# Side-chain swaps in a nanobody against a Chloroflexota four helix bundle protein

The target is a four helix bundle protein from a Chloroflexota bacterium, possibly a single domain of it.

Target sequence: MAEKRMVPGKKDVPYDLRERTFLYSVWAIKWVRTLPRDLATQIAARQFLESATSVGSNVEEADGADTQKDRVYKWTLSRKEAREARYWTRVICASGSDSTEGRALEQESTELVNILSALIRKGRSSLNAV

Starting nanobody binder, numbered sequentially along the chain: QVQLQESGGGLVQAGGSLRLSCAKSGRTLSPFAVGWFRQAPGKEREFVAAIIWISGITNYADSVKGRFTILRDKGMNTAYLQMNSLEPEDTAVYYCAANIFDDDAAEYKYFWGQGTQVTVSS

In silico complex, binder last:
């Protein structure tokens, strides 16, 4: 694994979108485990976790898509989940469980929305070109 | 365009310490990861340390664990490599690298600094 980190000259490096969303899913699980066990927090945490882990699963489905149209569609689903995960992170932080880690997860979901938006824009442009 | 600028290299006696800095400039999304590599004369460039930019999770080569610490300041767009207990075998050019999503190309790219010399005298 160390040999795959930040290797110069490689066209695809180990820290690509698939790896980033995988790590985001793992981080989401670990964070939820640290949250208070009261009913309201647990309901919000479940919503967060479902959305956060779906970001990566949709990126994986896009990687395996048969057509560019299907790939773009899966990216739109991933971005929808990233936006929802961001919302639930904000709810959890604002409702009594504010933390540096939660704010960092919110920042990461924002980065993922922006990355997926760029992929979707580029993918739609290539579908319409010709 | 993205630029990485290393600083903090120099000559130090064995057992000493140095702190390297890598400042990122230019309009980009936050890096996914920033790291340090080094290349000694006649040797291949080797991985030293990396940090996942937003989470702060770190990873180190076995040869530097316990002696080197990678840090970052998100507000200053700067990564640091604190190098303690330096030995002559740590002598190398140290390169900063960042893995950044290029919004226009819609793909991940690696960006490299020009390197800073670290020399550890016996």
């Amino acid at each position: 694994m160390a040999e795959k980190r930040m290797v110069p000259g490689k066209k695809d490096v180990p820290y690509d979108l698939r790896e980033r969303t995988f790590l985001y899913s793992v981080w989401a699980i670990k964070w939820v485990r640290t949250l208070p066990r009261d009913l309201a927090t647990q309901i919000a945490a479940r919503q967060f976790l479902e959305s956060a882990t779906s970001v990566g699963s949709n990126v994986e489905e896009a990687d395996g898509a048969d057509t560019q149209k299907d790939r773009v569609y899966k990216w739109t689903l991933s971005r929808k989940e990233a936006r929802e995960a961001r919302y639930w992170t904000r709810v959890i932080c604002a409702s009594g469980s504010d933390s540096t880690e939660g704010r960092a997860l919110e920042q990461e979901s924002t980065e993922l929305v922006n990355i997926l938006s760029a992929l979707i824009r580029k993918g739609r442009s290539s579908l319409n070109a010709v | 365009q993205v630029q990485l600028q290393e600083s903090g290299g120099g000559l130090v006696q064995a057992g000493g310490s140095l702190r390297l800095s890598c400042a990122k400039s230019g309009r980009t999304l936050s890096p996914f990861a920033v790291g340090w590599f080094r290349q000694a004369p006649g040797k291949e460039r080797e991985f030293v340390a990396a940090i996942i930019w937003i989470s702060g999770i770190t990873n180190y080569a076995d040869s530097v664990k316990g002696r080197f610490t990678i840090l970052r300041d998100k507000g200053m767009n700067t990564a640091y490599l604190q190098m303690n207990s330096l030995e002559p075998e740590d002598t190398a050019v140290y390169y900063c690298a960042a893995n950044i999503f290029d919004d226009d190309a819609a793909e991940y790219k690696y960006f490299w600094g020009q390197g800073t010399q670290v020399t550890v005298s016996s």

All structures and binding effects are computed estimates that have not been tested experimentally.

## N99S and Y110K

The N99S/Y110K mutant is predicted to engage the target more strongly than the starting design. In binder CDR3, S99 retains contact with target Y15 and adds a hydrogen bond to the P14 backbone. Binder Y110 lies against target M6, whereas K110 meets Y15 and forms a salt bridge with D12. The pose shifts, and binder S30 loses its hydrogen bonds to target E111. Either swap may contribute, and the pair becomes the template for further mutants.

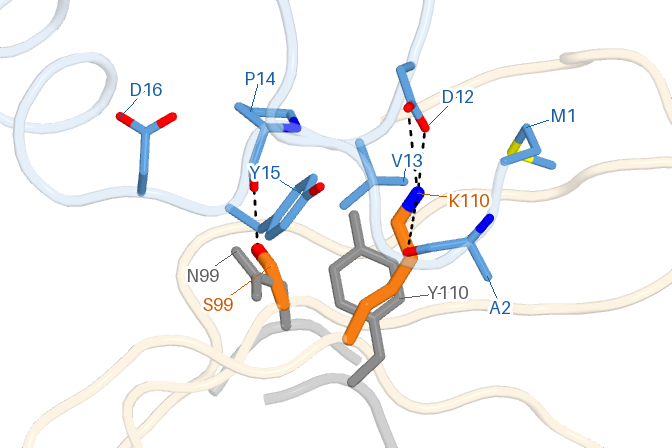
N99S and Y110K near target D12, P14 and Y15, with old side chains gray, new ones orange and target residues blue. Here and below, any dashes link polar atoms that lie close in one sampled model; the text follows the consensus of the predictions, so the two can differ.

## F32W and D103N

F32W with D103N likely gives a poorer binder than the template. In binder CDR1, W32 keeps the contacts of F32 with target P14, R20 and L23 but loses E19. In CDR3, neutral N103 gives up the aspartate's salt bridge to target R121, a plausible but unisolated cost. Neither swap is kept.

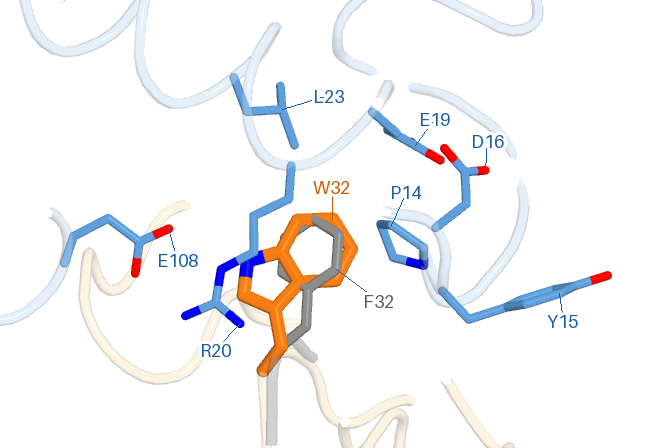
F32W beside target P14, E19, R20 and L23.

## G35R and F101R

Following G35R and F101R, the binder is expected to bind far less tightly, and the pair is dropped. No reliable complex emerges. In the template, binder F101 in CDR3 rests on target I115, A118 and L119, a nonpolar helical patch that probably suits a charge poorly. Binder G35 in CDR1 only grazes target V13, but arginine adds considerable bulk there.

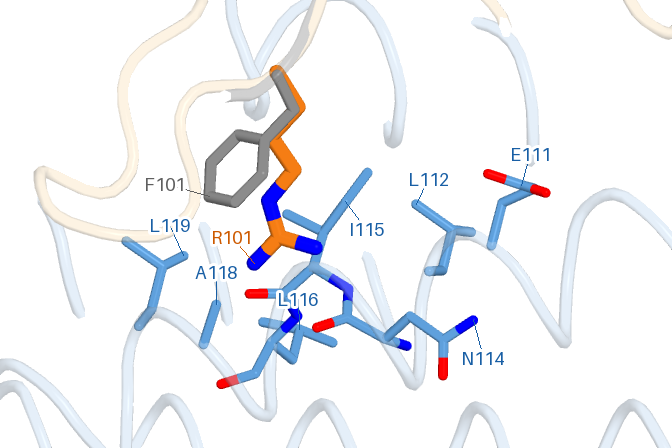
F101R near target I115, A118 and L119, with the mutant superimposed on the template's pose.

## I52V and Y108K

With I52V and Y108K, the template is predicted to remain by far the better binder, and it stands. In binder CDR2, the shorter V52 loses contact with target P14. In CDR3, Y108 touches target Y15, D16 and L17 and hydrogen bonds to R20, while K108 retains only Y15 and D16. The salt bridge from binder D103 to target R121 also disappears, so the loss may have several sources.

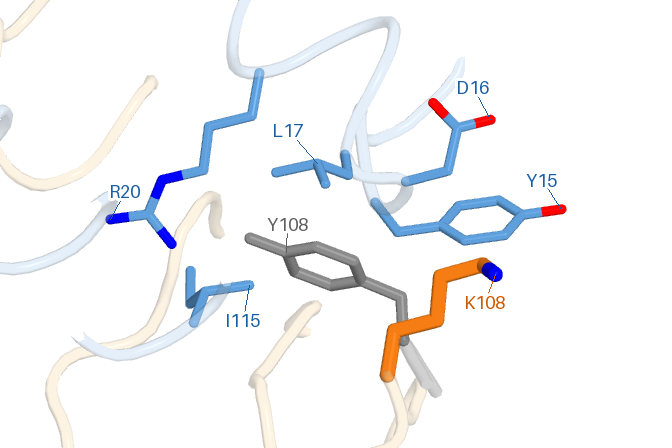
Y108K beside target Y15, D16, L17 and R20.

## S99R and Y108W

The S99R/Y108W mutant engages the target far less strongly in the prediction and is discarded. Binder R99 trades its hydrogen bond to the target P14 backbone for a salt bridge with D12. Binder W108 bonds to the target Y15 backbone and reaches I115, but loses D16, L17 and the hydrogen bond to R20. Binder D103 again parts from target R121. The larger side chains may displace CDR3 despite their new contacts.

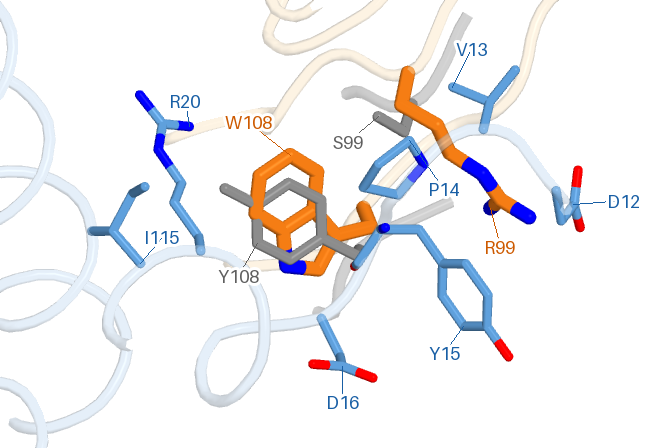
S99R and Y108W among target D12, P14, Y15, R20 and I115.

## S99Y and D103T

S99Y with D103T likely yields a poorer binder, so the template is unchanged. Binder Y99 hydrogen bonds to target D12 and the V13 backbone in place of P14, while T103 lacks the salt bridge to target R121. The pose shifts, restoring the bonds from binder S30 to target E111 but separating framework F47 from target K11 and D12. Together with the arginine mutant, this suggests that binder position 99 favors a small residue.

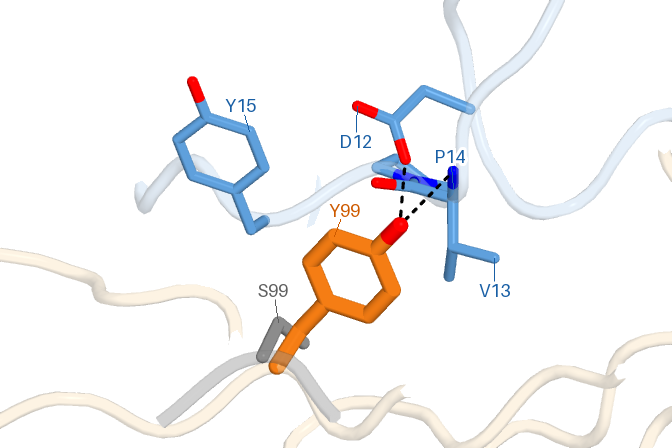
S99Y beside target D12, V13, P14 and Y15.

## F32D

Following F32D, the binder is predicted to bind more tightly, and this mutant becomes the template. Binder F32 lies against target P14, E19, R20 and L23. D32 instead forms a salt bridge with target R20, hydrogen bonds to the D16 backbone and touches Y15. Nearby, binder L29 gains target E111 and I115, and the binder S30 backbone bonds to target R20. Charge pairing and backbone hydrogen bonding appear to suit this site better than an aromatic ring.

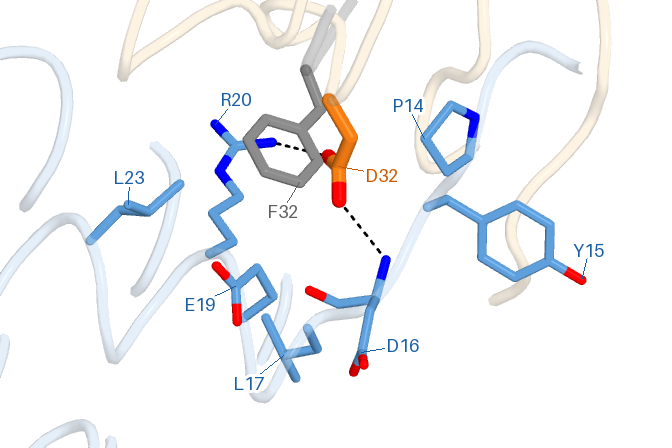
F32D beside target Y15, D16 and R20.

## A33N and N59H

If A33N and N59H are introduced, the template is expected to be much the better binder, so both are dropped. In binder CDR1, A33 sits against target V13 and P14, whereas N33 meets Y15. In CDR2, H59 loses the faint contact of N59 with target K11. The pose shifts, and binder L29, I52 and S55 each lose a contact. Asparagine may be too large or polar for the site that alanine occupies.

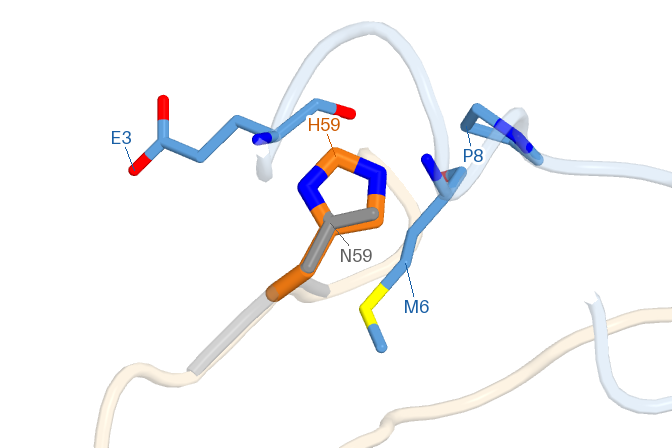
N59H near target E3, M6 and P8, with the template superimposed on the new pose.

## E107G

The E107G mutant is modeled as engaging the target less strongly and is not retained. Binder E107 in CDR3 only brushes target K122, and glycine makes no persistent contact. These contacts explain little, although weaker charge attraction or a more flexible loop could contribute.

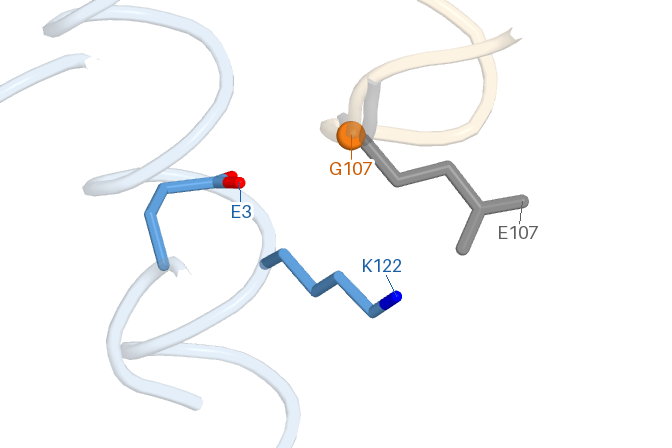
E107G near target E3 and K122.

## I52Y and F101Y

I52Y with F101Y likely makes a far poorer binder, and the template stays. The mutant has no dependable pose. Binder Y101 would bring a hydroxyl to nonpolar target I115, A118 and L119, and Y52 would add bulk where isoleucine meets target P14. Either could be responsible.

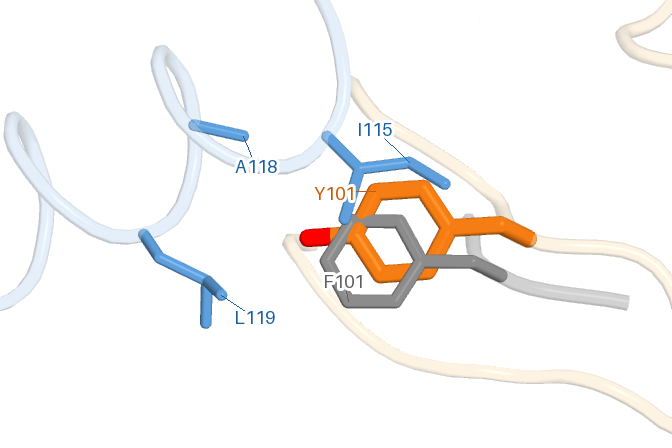
F101Y beside target I115, A118 and L119.

## L29F and A98V

After L29F and A98V, the binder is expected to bind far less tightly, and neither swap is adopted. Binder L29 in CDR1 touches target E111 and I115, and A98 in CDR3 grazes target V13. Neither replacement holds a contact. The pose moves and binder S30 loses its hydrogen bonds to target R20 and E111, suggesting that CDR1 is unseated.

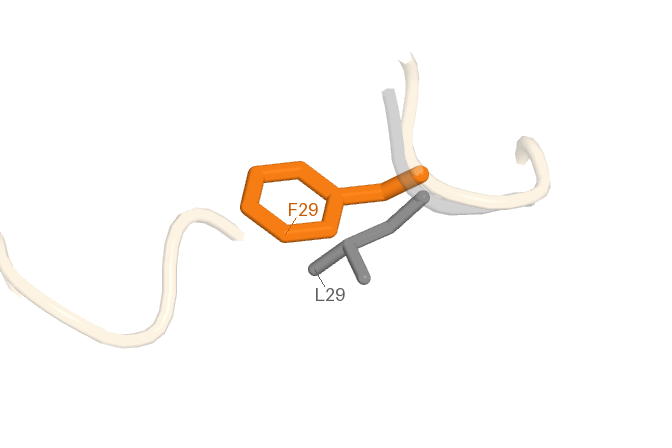
L29F with the template superimposed on the new pose and no target residue close enough to be drawn.

## G35A and F101H

With G35A and F101H, the template is predicted to remain far ahead and is kept. No trustworthy complex is obtained. Binder H101 is more polar than the phenylalanine that covers target I115, A118 and L119, and even alanine could crowd binder position 35 near target V13. All three replacements of F101 point to a preference for a nonpolar ring, although each comes with a second swap.

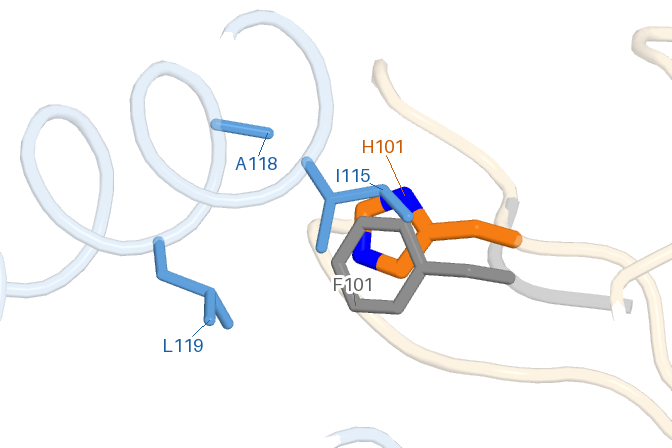
F101H beside target I115, A118 and L119.

## L29A and Y108F

The L29A/Y108F mutant is predicted to engage the target far less strongly and is set aside. Binder A29 loses target E111 and I115, while F108 exchanges target Y15 for D16, L17 and I115. The pose shifts, binder S30 loses its hydrogen bonds, and binder D32 approaches the like charge of target E111. Since smaller and larger residues at binder position 29 both lose contact, leucine may provide the fit that steadies CDR1.

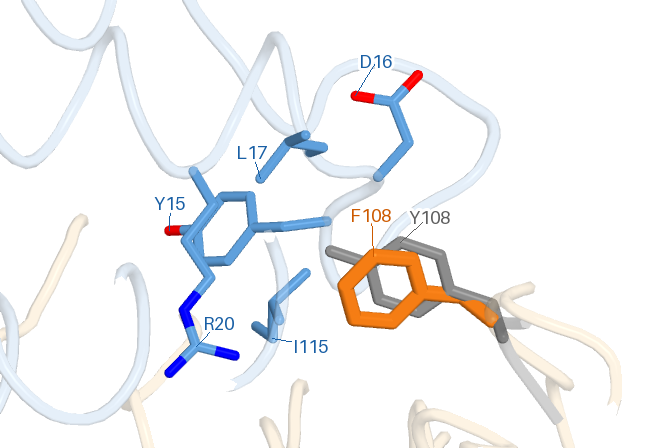
Y108F among target Y15, D16, L17 and I115.

## D103L and K110I

D103L with K110I likely gives a better binder, and this mutant becomes the template. By this stage binder D103 has no salt bridge to target R121 and only skims N114 and A118, so there may be little to lose. L103 settles against target N114. Binder I110 gives up the salt bridge to target D12 but lies along D12, V13 and Y15, while framework F37 and F47 gain target V13 and P8, respectively. Improved packing may outweigh the lost charge pair, but neither swap can be credited alone.

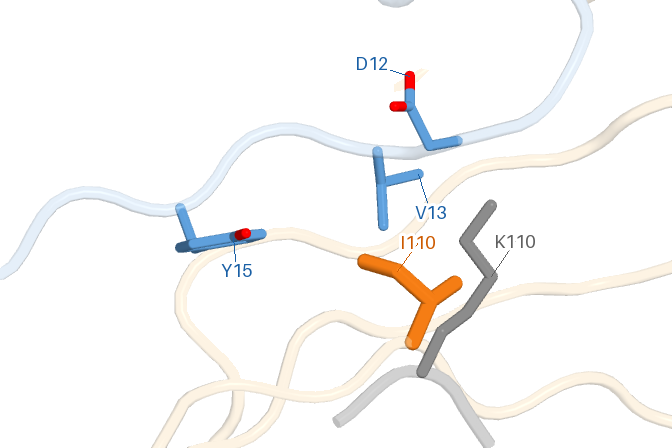
K110I beside target D12, V13 and Y15.

## I52F and I54L

Following I52F and I54L, the binder is expected to bind far less tightly, and the template is retained. In binder CDR2, position 52 moves from target M6 to P14. Binder I54 nests against target R20, L23, W27 and E108, whereas L54 loses W27 and scarcely reaches the others. Binder I110 also loses target V13 and Y15. Leucine matches isoleucine in size, so side-chain shape may matter here.

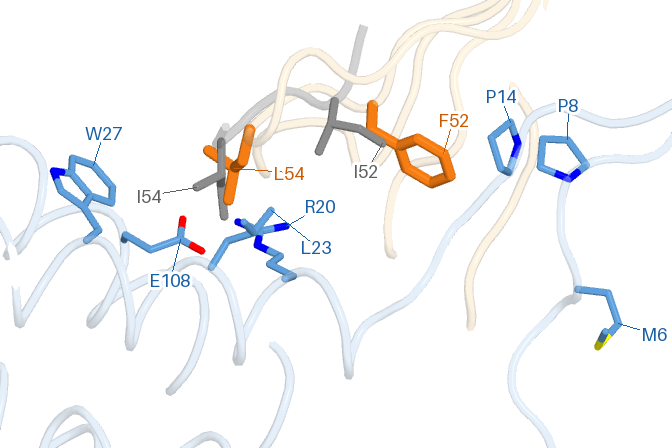
I52F and I54L near target M6, P14, R20, L23, W27 and E108.

## The final design and the target's preferences

The best design carries F32D, N99S, D103L and Y110I. It has a confidently modeled interface and is predicted to bind far better than the starting nanobody.

Final sequence: QVQLQESGGGLVQAGGSLRLSCAKSGRTLSPDAVGWFRQAPGKEREFVAAIIWISGITNYADSVKGRFTILRDKGMNTAYLQMNSLEPEDTAVYYCAASIFDLDAAEYKIFWGQGTQVTVSS

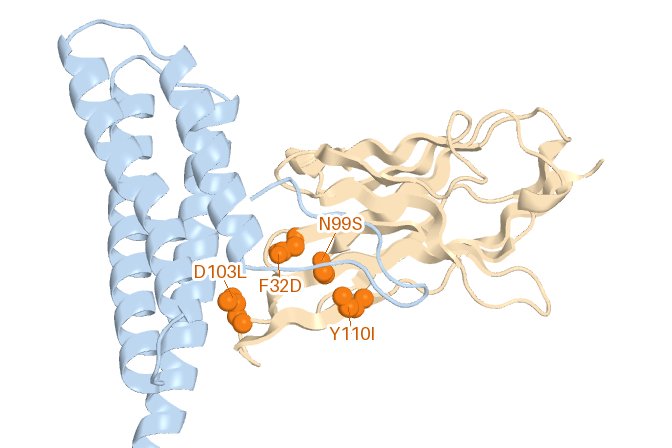
The final complex, with the target pale blue, the binder pale orange and side chains that differ from the start as orange spheres.

On the target's helices, the predictions favor nonpolar binder side chains of the right shape: F101 on target I115, A118 and L119, L29 on target E111 and I115, and I54 near target L23 and W27. Binder L103 adds contact with target N114. Around target R20, they favor a compact acid at binder position 32, supported by hydrogen bonds from binder S30 to target R20 and E111.

Along the target loop from M6 to D16, the predictions favor small binder residues at 33 and 99, with S99 bonding to the target P14 backbone. They also favor isoleucine at binder positions 52 and 110, and tyrosine at 108 against target Y15 and L17.

Changes to avoid are polar groups at binder position 101, added bulk at 33, 35 or 99, replacement of L29, I52, I54 or Y108, and glycine at 107. Only F32D and E107G are tested singly, so the other preferences are inferred from paired swaps.